# A nanobody against a MEDS domain-containing protein

The surface covered by this nanobody belongs to a MEDS domain-containing protein from Bacillaceae. It is formed by helices and nearby loops, and mixes aromatic and aliphatic side chains with charged ones. All structures and binding effects described here are model predictions, and experiments might show otherwise.

Target sequence: MKGEIMNQNTCAHVLYSYDNGEAYIKNAIVYITEGIKSGDSVILIENERNIKIIFKQLKSRLTDDQIEKVHAVSNFEFYLTRGSYHPPAVYKQLTKTIAPYIENDIPFRSWANVEWGSLDDPSQIIDWFEKETDKAVLQYKLKVVCAYGKEKMPPEMQSILEKSHPHIMTDENLMKSNTYDPSDMLVKKGD

Starting nanobody: QVQLQESGGGLVQAGGSLRLSCAASGRISSLPWIGWYRQAPGKERELVATIFSGDVLFYADSVRGRFTIARDNAKNTVYLQMNSLNPEDTAVYYCNAFEQLRNILDYAEYWGQGTQVTVSS

Predicted structure:
Amino acid sequence: MKGEIMNQNTCAHVLYSYDNGEAYIKNAIVYITEGIKSGDSVILIENERNIKIIFKQLKSRLTDDQIEKVHAVSNFEFYLTRGSYHPPAVYKQLTKTIAPYIENDIPFRSWANVEWGSLDDPSQIIDWFEKETDKAVLQYKLKVVCAYGKEKMPPEMQSILEKSHPHIMTDENLMKSNTYDPSDMLVKKGD
Amino acid sequence: QVQLQESGGGLVQAGGSLRLSCAASGRISSLPWIGWYRQAPGKERELVATIFSGDVLFYADSVRGRFTIARDNAKNTVYLQMNSLNPEDTAVYYCNAFEQLRNILDYAEYWGQGTQVTVSS
């Protein structure tokens, strides 16, 4: 199922709300290894502890040349570049990170463990950012998993995020989002 | 090519009010993100208030209920009305805007030079 959604000629914007760390790491490793197997480079936006765990396990599964196709970026540096959550800076980091791949026609996919720091309820800003991300996914045929730790999510965030992600991933399954509407990704014509 | 210029800062007593202005040299009506950040000495720059996705308003917890952000598209100006000021609001306030041009790789971010707000006890 995951390999099917990540095929080379489609785009994917997947919401993964996780609460089991062991299952999370397993799924990240499956995503990375399937990406490498299909000819993609993999951008891994993740905390430093999980990066170490993931690369340790990848060393037993991948060659050195394959591991070089996995580009890890600290999710703190990615999401919290200015010390607190600043969506324009996140967007700048996103474009900086993916530009070399797009400009050089290098196939890639991304796994992002999203952070927003200590903001009390960032749901509206994150909704906006994920809708902007979905526009980029559609325009450039990107493949990305956006992972969110359930323990940190405000109560309404899951349903909000389902509106900007066509697919929802659980530890065991992949399904379509019933509330995703691609027309929401269009720029409003004069308010 | 948008240029941002802040004004309206100054010294004010606790409990007082100020209105900051951010004048833009270009059109701001279609910008997906425009707002205010502040930086106190020795601290990171932090988000104060923003207008994004056209007309959605966001306020940091520390200012919600006291500050109001508004946009005047005819004047290409964004305002920050700051009421019930306290000494912890002392900072340089920066106007910020973000513009995605035609595609994801073609973007611009703009910052003003900042305006000082000092709140005395």
């Amino acid at each position: 199922m995951k390999g099917e959604i990540m095929n080379q000629n489609t785009c994917a914007h997947v919401l993964y709300s996780y609460d089991n760390g062991e299952a999370y790491i397993k799924n990240a490793i499956v995503y990375i290894t399937e990406g490498i197997k299909s000819g993609d480079s993999v951008i891994l936006i993740e905390n430093e502890r999980n990066i170490k765990i993931i690369f340790k396990q990848l060393k037993s599964r991948l060659t050195d040349d394959q591991i070089e196709k996995v580009h890890a970026v600290s999710n703190f540096e990615f999401y919290l570049t200015r010390g607190s959550y600043h969506p324009p800076a996140v967007y700048k980091q996103l474009t900086k990170t993916i530009a070399p791949y797009i400009e050089n026609d290098i196939p890639f996919r991304s796994w992002a463990n999203v952070e927003w720091g200590s903001l009390d309820d960032p749901s509206q800003i994150i909704d906006w950012f994920e809708k902007e991300t979905d526009k980029a996914v559609l325009q450039y045929k990107l493949k990305v998993v956006c992972a969110y730790g359930k323990e940190k999510m405000p109560p309404e965030m899951q349903s909000i995020l389902e509106k900007s992600h066509p697919h929802i991933m659980t530890d065991e399954n992949l399904m379509k989002s019933n509330t995703y509407d691609p027309s929401d990704m269009l720029v409003k014509k004069g308010d | 090519q948008v240029q941002l210029q802040e004004s309206g800062g100054g010294l004010v007593q606790a409990g007082g009010s100020l209105r900051l202005s951010c004048a833009a040299s270009g059109r701001i009506s279609s910008l997906p993100w425009i707002g205010w950040y502040r930086q106190a000495p020795g601290k990171e720059r932090e988000l104060v208030a923003t207008i994004f996705s056209g007309d959605v308003l966001f306020y940091a917890d520390s200012v919600r209920g006291r500050f109001t952000i508004a946009r005047d598209n005819a004047k290409n100006t964004v305002y920050l009305q700051m009421n019930s000021l306290n000494p912890e609001d002392t900072a340089v306030y920066y106007c910020n805007a973000f513009e995605q041009l035609r595609n994801i790789l073609d973007y611009a971010e703009y910052w003003g030079q900042g305006t000082q707000v000092t709140v005395s006890s």

Residues are numbered sequentially along each chain, not by an antibody scheme. At the start, the binder's Trp33 and Phe52 lay against the target's Ile125 and Trp128, while CDR3 reached Tyr91, Ile98 and Tyr140. Each variant carried swaps in the binder and was compared with the baseline, the best design up to that point.

## p.Leu31Phe and p.Phe58Tyr

Leu31 in CDR1 had no lasting contact, and Phe58 in CDR2 rested on the target's Ile125. The predicted binding outcome against the baseline was a wash. Phe31 also found no partner, while in a shifted pose Tyr58 hydrogen-bonded to the backbone of target Arg82, perhaps trading one useful contact for another.

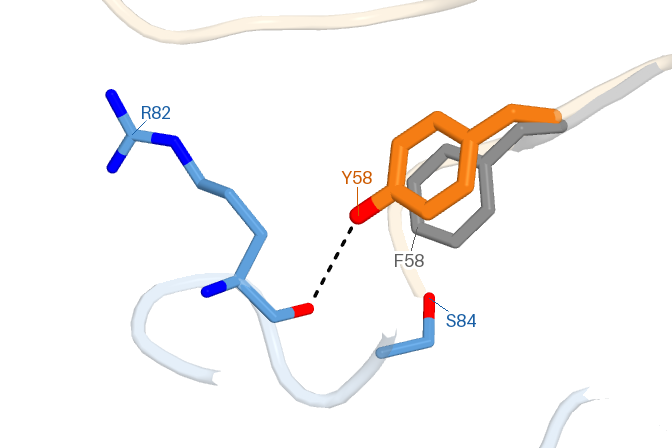
The p.Phe58Tyr swap near target Arg82 and Ser84, with the old binder laid onto the new pose, the old side chain gray, the new one orange and target residues blue. Only one of the repeated predictions is pictured each time, with dashes for its possible hydrogen bonds; some don't hold up in repeat predictions, and the text doesn't count them.

## p.Ser53Thr and p.Ile104Tyr

Ser53 in CDR2 touched the target's Trp128, and Ile104 in CDR3 touched Ala136 and Tyr140. On evaluation, this variant was predicted to bind about as strongly as the baseline. Thr53 hydrogen-bonded to target Trp128, and Tyr104 made backbone hydrogen bonds with Tyr91 and Gln139. Such bonds may only repay the cost of displacing water.

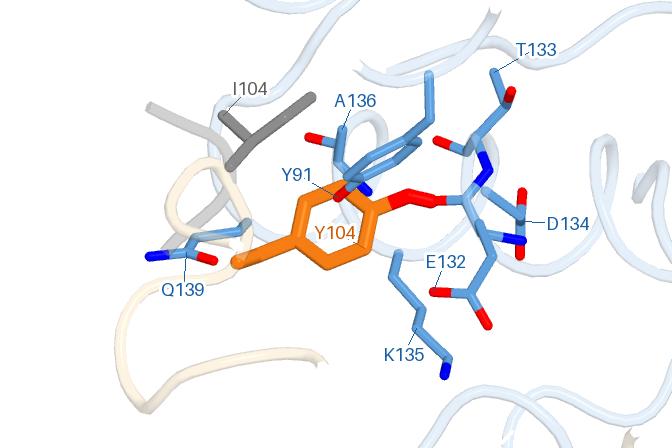
The p.Ile104Tyr swap near target Tyr91, Lys135, Ala136 and Gln139.

## p.Gly54Asp

Gly54 in CDR2 had no steady partner. The model flagged the swap as possibly neutral for affinity. Although the pose moved, Asp54 also stayed clear of the target, so its charge probably remained in solvent.

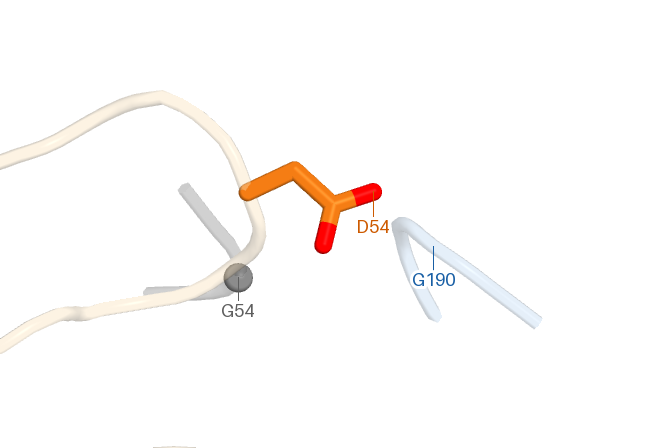
The p.Gly54Asp swap near target Gly190, with the old binder superimposed.

## p.Asn96Trp and p.Tyr107Leu

In CDR3, Asn96 grazed the target's Pro88, and Tyr107 lay against Tyr91 and Lys92. By the model's reckoning, the variant was about as good a binder as the baseline. Trp96 settled on target Pro88 and Leu107 kept the tyrosine's partners, but the pose shifted and CDR2 lost contacts, possibly cancelling any benefit.

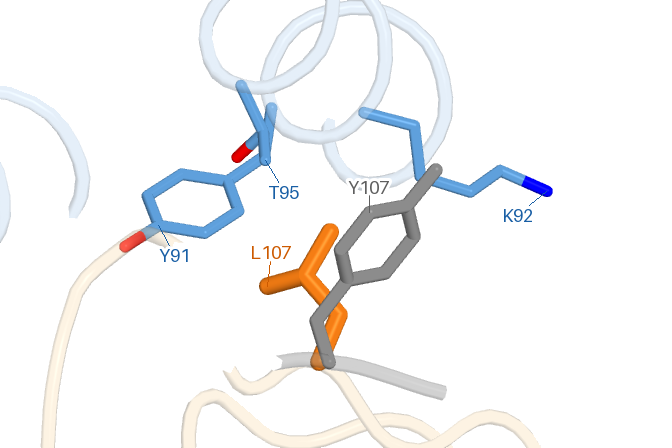
The p.Tyr107Leu swap near target Tyr91, Lys92 and Thr95.

## p.Asn103Leu and p.Leu105Pro

Asn103 in CDR3 skimmed the target's Gln139 and Tyr140, while Leu105 met Ile98. With both swaps considered, binding was expected to stay level with the baseline. Leu103 nestled among target Tyr91, Leu94, Ile98, Ala136 and Tyr140, whereas Pro105 made only glancing contact. One leucine seemed to have taken over from another.

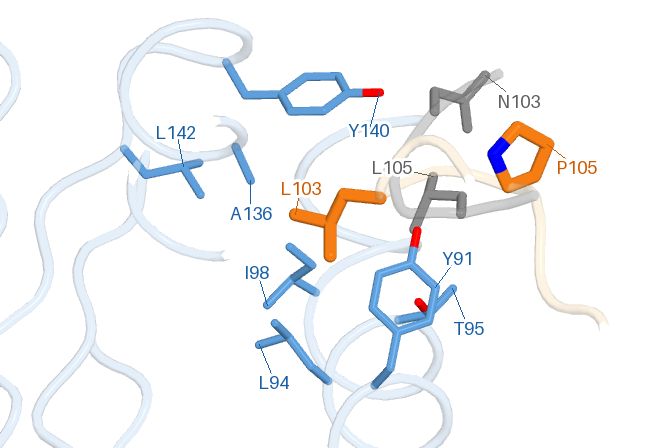
The p.Asn103Leu and p.Leu105Pro swaps near target Tyr91, Leu94, Ile98 and Tyr140, with the old binder superimposed.

## p.Ile104Leu

Ile104 still lay against the target's Ala136 and Tyr140. With leucine there, the binder's modelled hold was essentially unchanged. Leu104 touched target Lys135 and Gln139 and made a backbone hydrogen bond with Tyr91, apparently an even exchange between side chains of equal size.

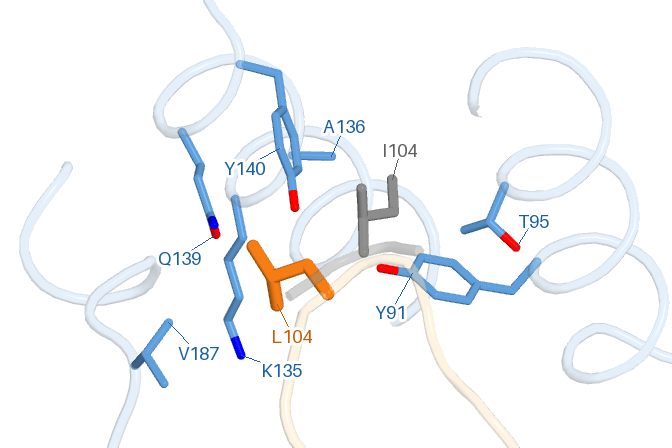
The p.Ile104Leu swap near target Tyr91, Lys135 and Gln139.

## p.Ile104Lys

Here a charged residue replaced the isoleucine beside the target's Ala136 and Tyr140. The computed outcome was neither a gain nor a loss. Lys104 kept no steady contact, suggesting that the position contributed little in this pose.

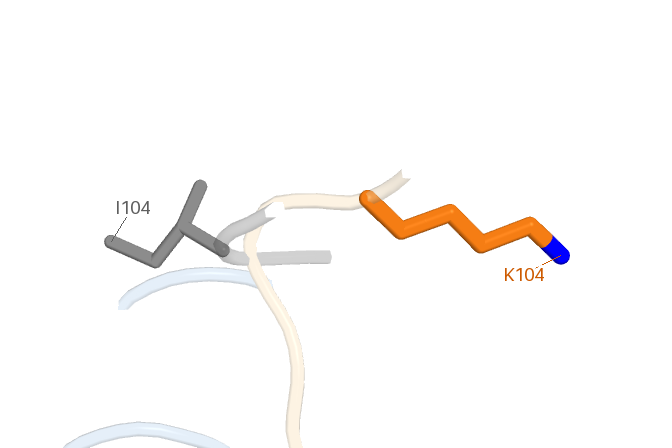
The p.Ile104Lys swap with the old binder superimposed and no target residue close enough to draw.

## p.Gln100Ser

Gln100 in CDR3 only brushed the target's Glu132. This variant was predicted to bind more strongly than the baseline, and replaced it. Ser100 hydrogen-bonded to target Tyr91 and Glu132 and touched Trp128. The shorter side chain probably let the loop sit closer. The pose shifted too, and the binder's Ile104 now reached target Tyr91 and Leu94.

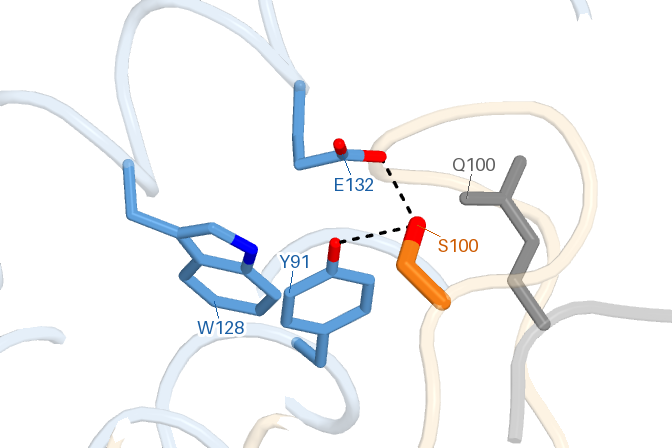
The p.Gln100Ser swap near target Tyr91, Trp128 and Glu132.

## p.Phe98Leu and p.Ile104Phe

Phe98 in CDR3 lay on the target's Pro88 and Tyr91. Ile104 touched Tyr91, Leu94, Phe129, Glu132 and Thr133, with a backbone hydrogen bond to Glu132. The model flagged a possible large affinity gain, and both swaps were carried forward.

Leu98 kept only target Tyr91, while Phe104 spread across Tyr91, Leu94, Thr95, Ile98, Glu132 and Ala136. The binder also resettled, bringing its Trp33 onto target Tyr91. A broad ring plausibly suited this largely nonpolar patch between helices, though the comparison could not separate the two swaps.

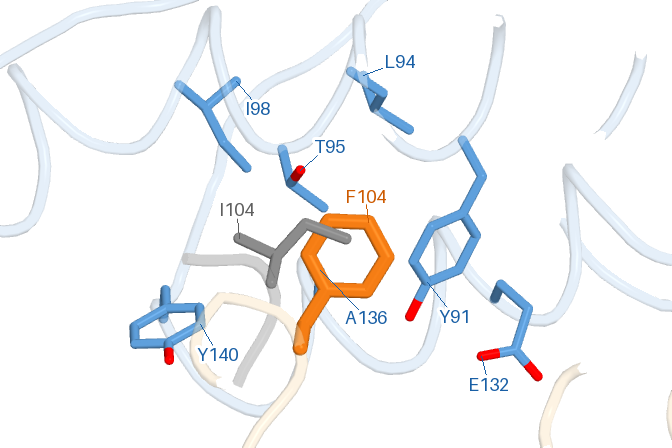
The p.Ile104Phe swap near target Tyr91, Leu94, Ile98 and Ala136, with the old binder superimposed.

## p.Phe104Ile with Leu98 retained

This swap removed the ring lying across the target's Tyr91, Leu94, Thr95, Ile98, Glu132 and Ala136. By the model's reckoning, the variant was a far weaker binder than the baseline. Ile104 reached only target Glu132, Lys135 and Ala136. The pose shifted, and the binder's Glu44 lost its salt bridge to target Arg82. In this background, the ring appeared to stabilize the whole arrangement.

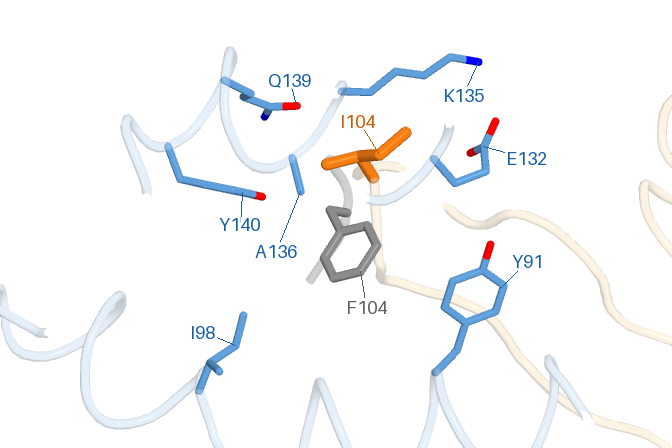
The p.Phe104Ile swap near target Glu132, Lys135 and Ala136.

## p.Phe58Val

Phe58 now lay against the target's Tyr85, Pro87 and Leu119. Once valine was introduced, binding was expected to fall far below the baseline. Val58 reached only target Ile125, and the shifted binder again lost the salt bridge to Arg82. Valine was probably too small to span this patch, whereas the earlier, tolerated tyrosine had preserved a ring.

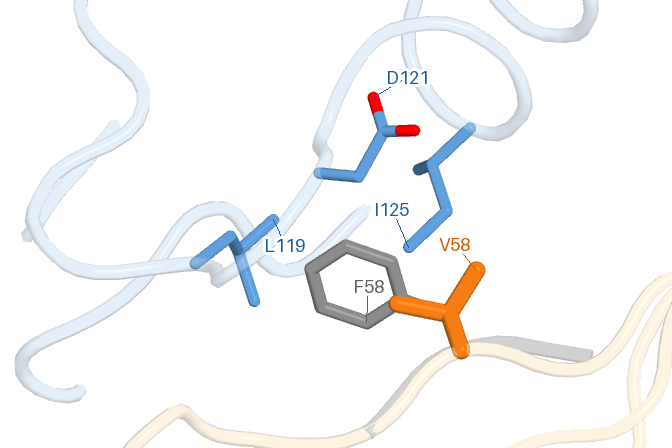
The p.Phe58Val swap near target Leu119, Asp121 and Ile125, with the old binder superimposed.

## p.Pro32Leu

Pro32 in CDR1 made only faint contact with the target's Trp128. With leucine, the predicted hold tightened, and the variant became the baseline. Leu32 met both Tyr91 and Trp128 of the target. Its longer reach likely buried more aromatic surface, outweighing the contact lost between the binder's Tyr107 and target Lys92.

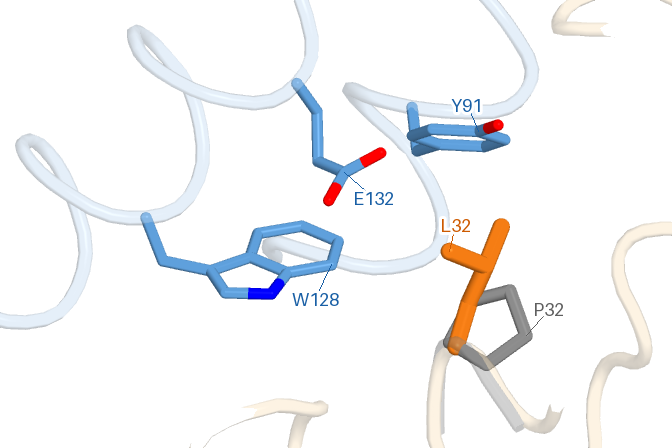
The p.Pro32Leu swap near target Tyr91, Trp128 and Glu132.

## p.Ser29Thr

Ser29 in CDR1 shared a backbone hydrogen bond with the target's Gly190. The predicted outcome against the baseline was a wash. Thr29 had no lasting contact, so that bond near the target's C-terminus was probably worth little.

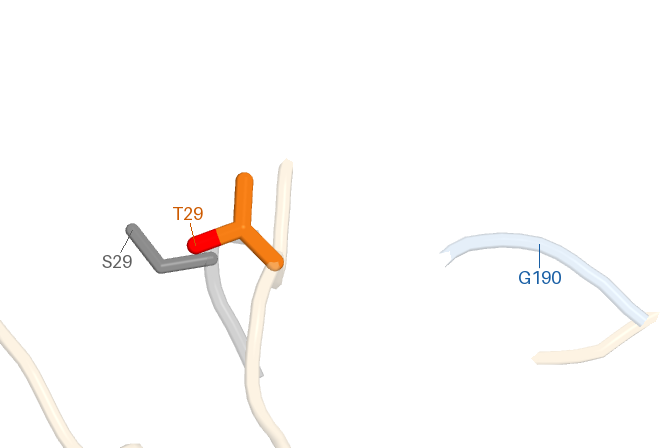
The p.Ser29Thr swap near target Gly190.

## p.Ser29Arg

The same serine, bonded to target Gly190, gave way to a long, positive side chain. This variant was computed to bind about as strongly as the baseline. Arg29 merely grazed target Gly190 and Asp191, forming no steady salt bridge, perhaps because the chain end was mobile.

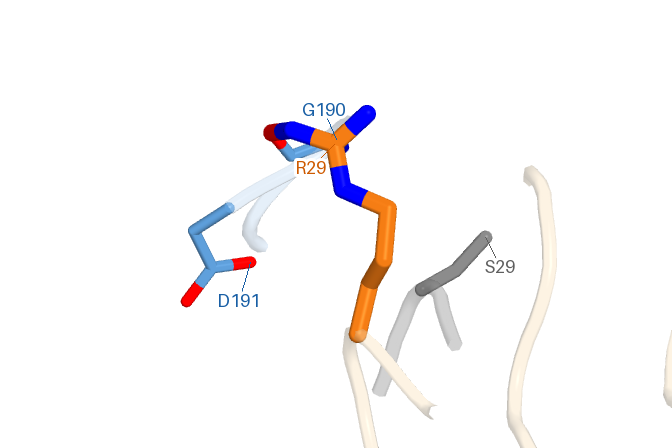
The p.Ser29Arg swap near target Gly190 and Asp191.

## p.Phe104Ile with Leu32 present

Phe104 covered the same target patch as before and also made a backbone hydrogen bond with Gln139. This time the model flagged possibly no change in affinity. Ile104 retained target Tyr91, Leu94 and Ala136. Leu32, the only sequence difference from the earlier test, may have steadied the pose enough for a smaller side chain to serve.

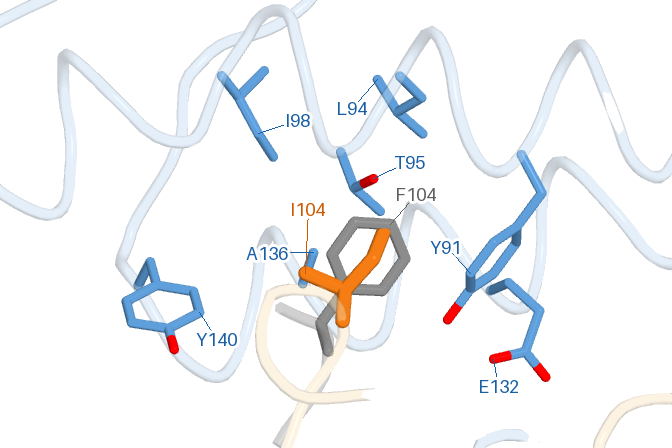
The p.Phe104Ile swap near target Tyr91, Leu94 and Ala136.

## p.Ser30Tyr and p.Trp33Tyr

In CDR1, Ser30 brushed the target's Gly190, while Trp33 covered Pro88, Tyr91 and Lys92. By the model's reckoning, the variant was a weaker binder than the baseline. Tyr30 hydrogen-bonded to target Lys135 and touched Val187, but Tyr33 kept only Pro88, and the binder's Tyr107 left target Tyr91. Reduced cover of Tyr91 was a plausible cause, although neither swap was tested alone.

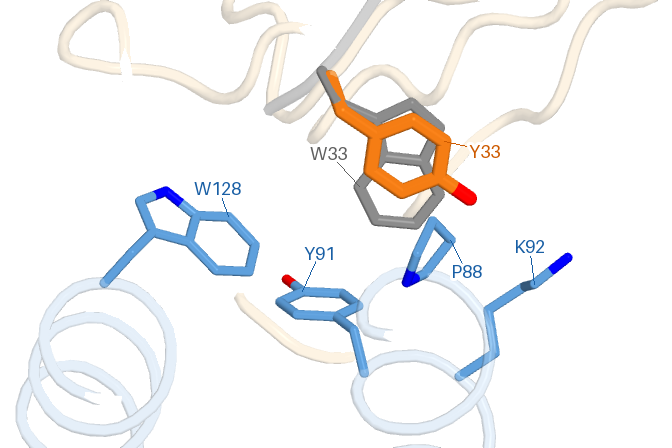
The p.Trp33Tyr swap near target Pro88, Tyr91, Lys92 and Trp128.

## p.Phe52Trp

Phe52 in CDR2 sat among the target's Pro87, Pro88, Ile125 and Trp128. With the larger ring, binding was expected to remain level with the baseline. Trp52 kept those partners and added target Phe129, but the binder's Phe58, Phe104 and Leu105 lost contacts, which may have offset the addition.

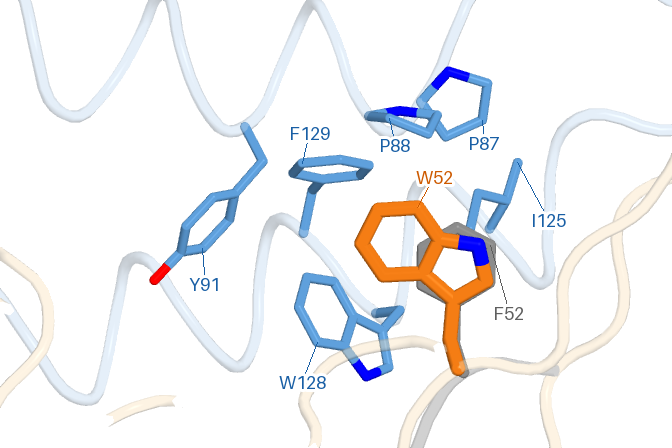
The p.Phe52Trp swap near target Pro87, Pro88, Ile125, Trp128 and Phe129.

## p.Arg102Trp

Arg102 in CDR3 just reached the target's Gln139. With tryptophan, the modelled hold was essentially unchanged. Trp102 made the same marginal contact, suggesting that this position faced mostly away from the target.

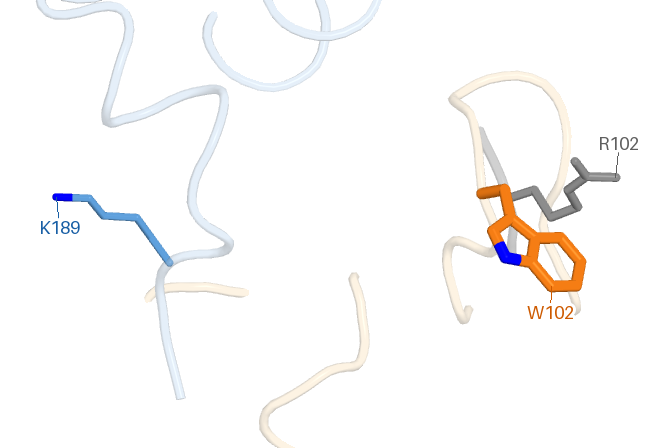
The p.Arg102Trp swap near target Lys189.

## The resulting design

The best design combined p.Pro32Leu, p.Phe98Leu, p.Gln100Ser and p.Ile104Phe. It was predicted to bind far better than the starting nanobody, with a confidently modelled interface.

Final nanobody: QVQLQESGGGLVQAGGSLRLSCAASGRISSLLWIGWYRQAPGKERELVATIFSGDVLFYADSVRGRFTIARDNAKNTVYLQMNSLNPEDTAVYYCNALESLRNFLDYAEYWGQGTQVTVSS

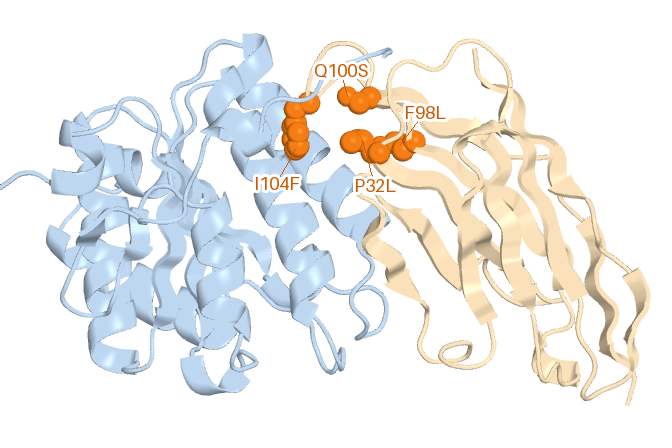
The whole final complex, with the target pale blue, the binder pale orange and side chains that differ from the start as orange spheres.

## What this target wants from a binder

The predictions favor nonpolar cover of the target's Tyr91 and Trp128. The binder's Leu32 bridged the two, while Trp33, Leu98 and Tyr107 also met Tyr91. Phenylalanine or tryptophan at binder position 52 suited the patch around target Pro87, Pro88, Ile125 and Trp128, and an aromatic ring at 58 suited the one around Tyr85 and Leu119.

In CDR3, they favor serine over glutamine at 100, although its hydrogen bonds did not persist in the final model. Phenylalanine was the safer choice at 104, reaching target Leu94 and Ile98 beside the binder's Leu105, with isoleucine matching it once Leu32 was present. Salt bridges from binder Glu44 to target Arg82 and from binder Glu109 to target Lys92 completed the modelled interface.

The predictions argue against shrinking Phe58 to valine, against shrinking Phe104 without Leu32, and against pairing tyrosines at 30 and 33. The bulk or charge tried at peripheral positions 29, 54 and 102 brought no predicted benefit.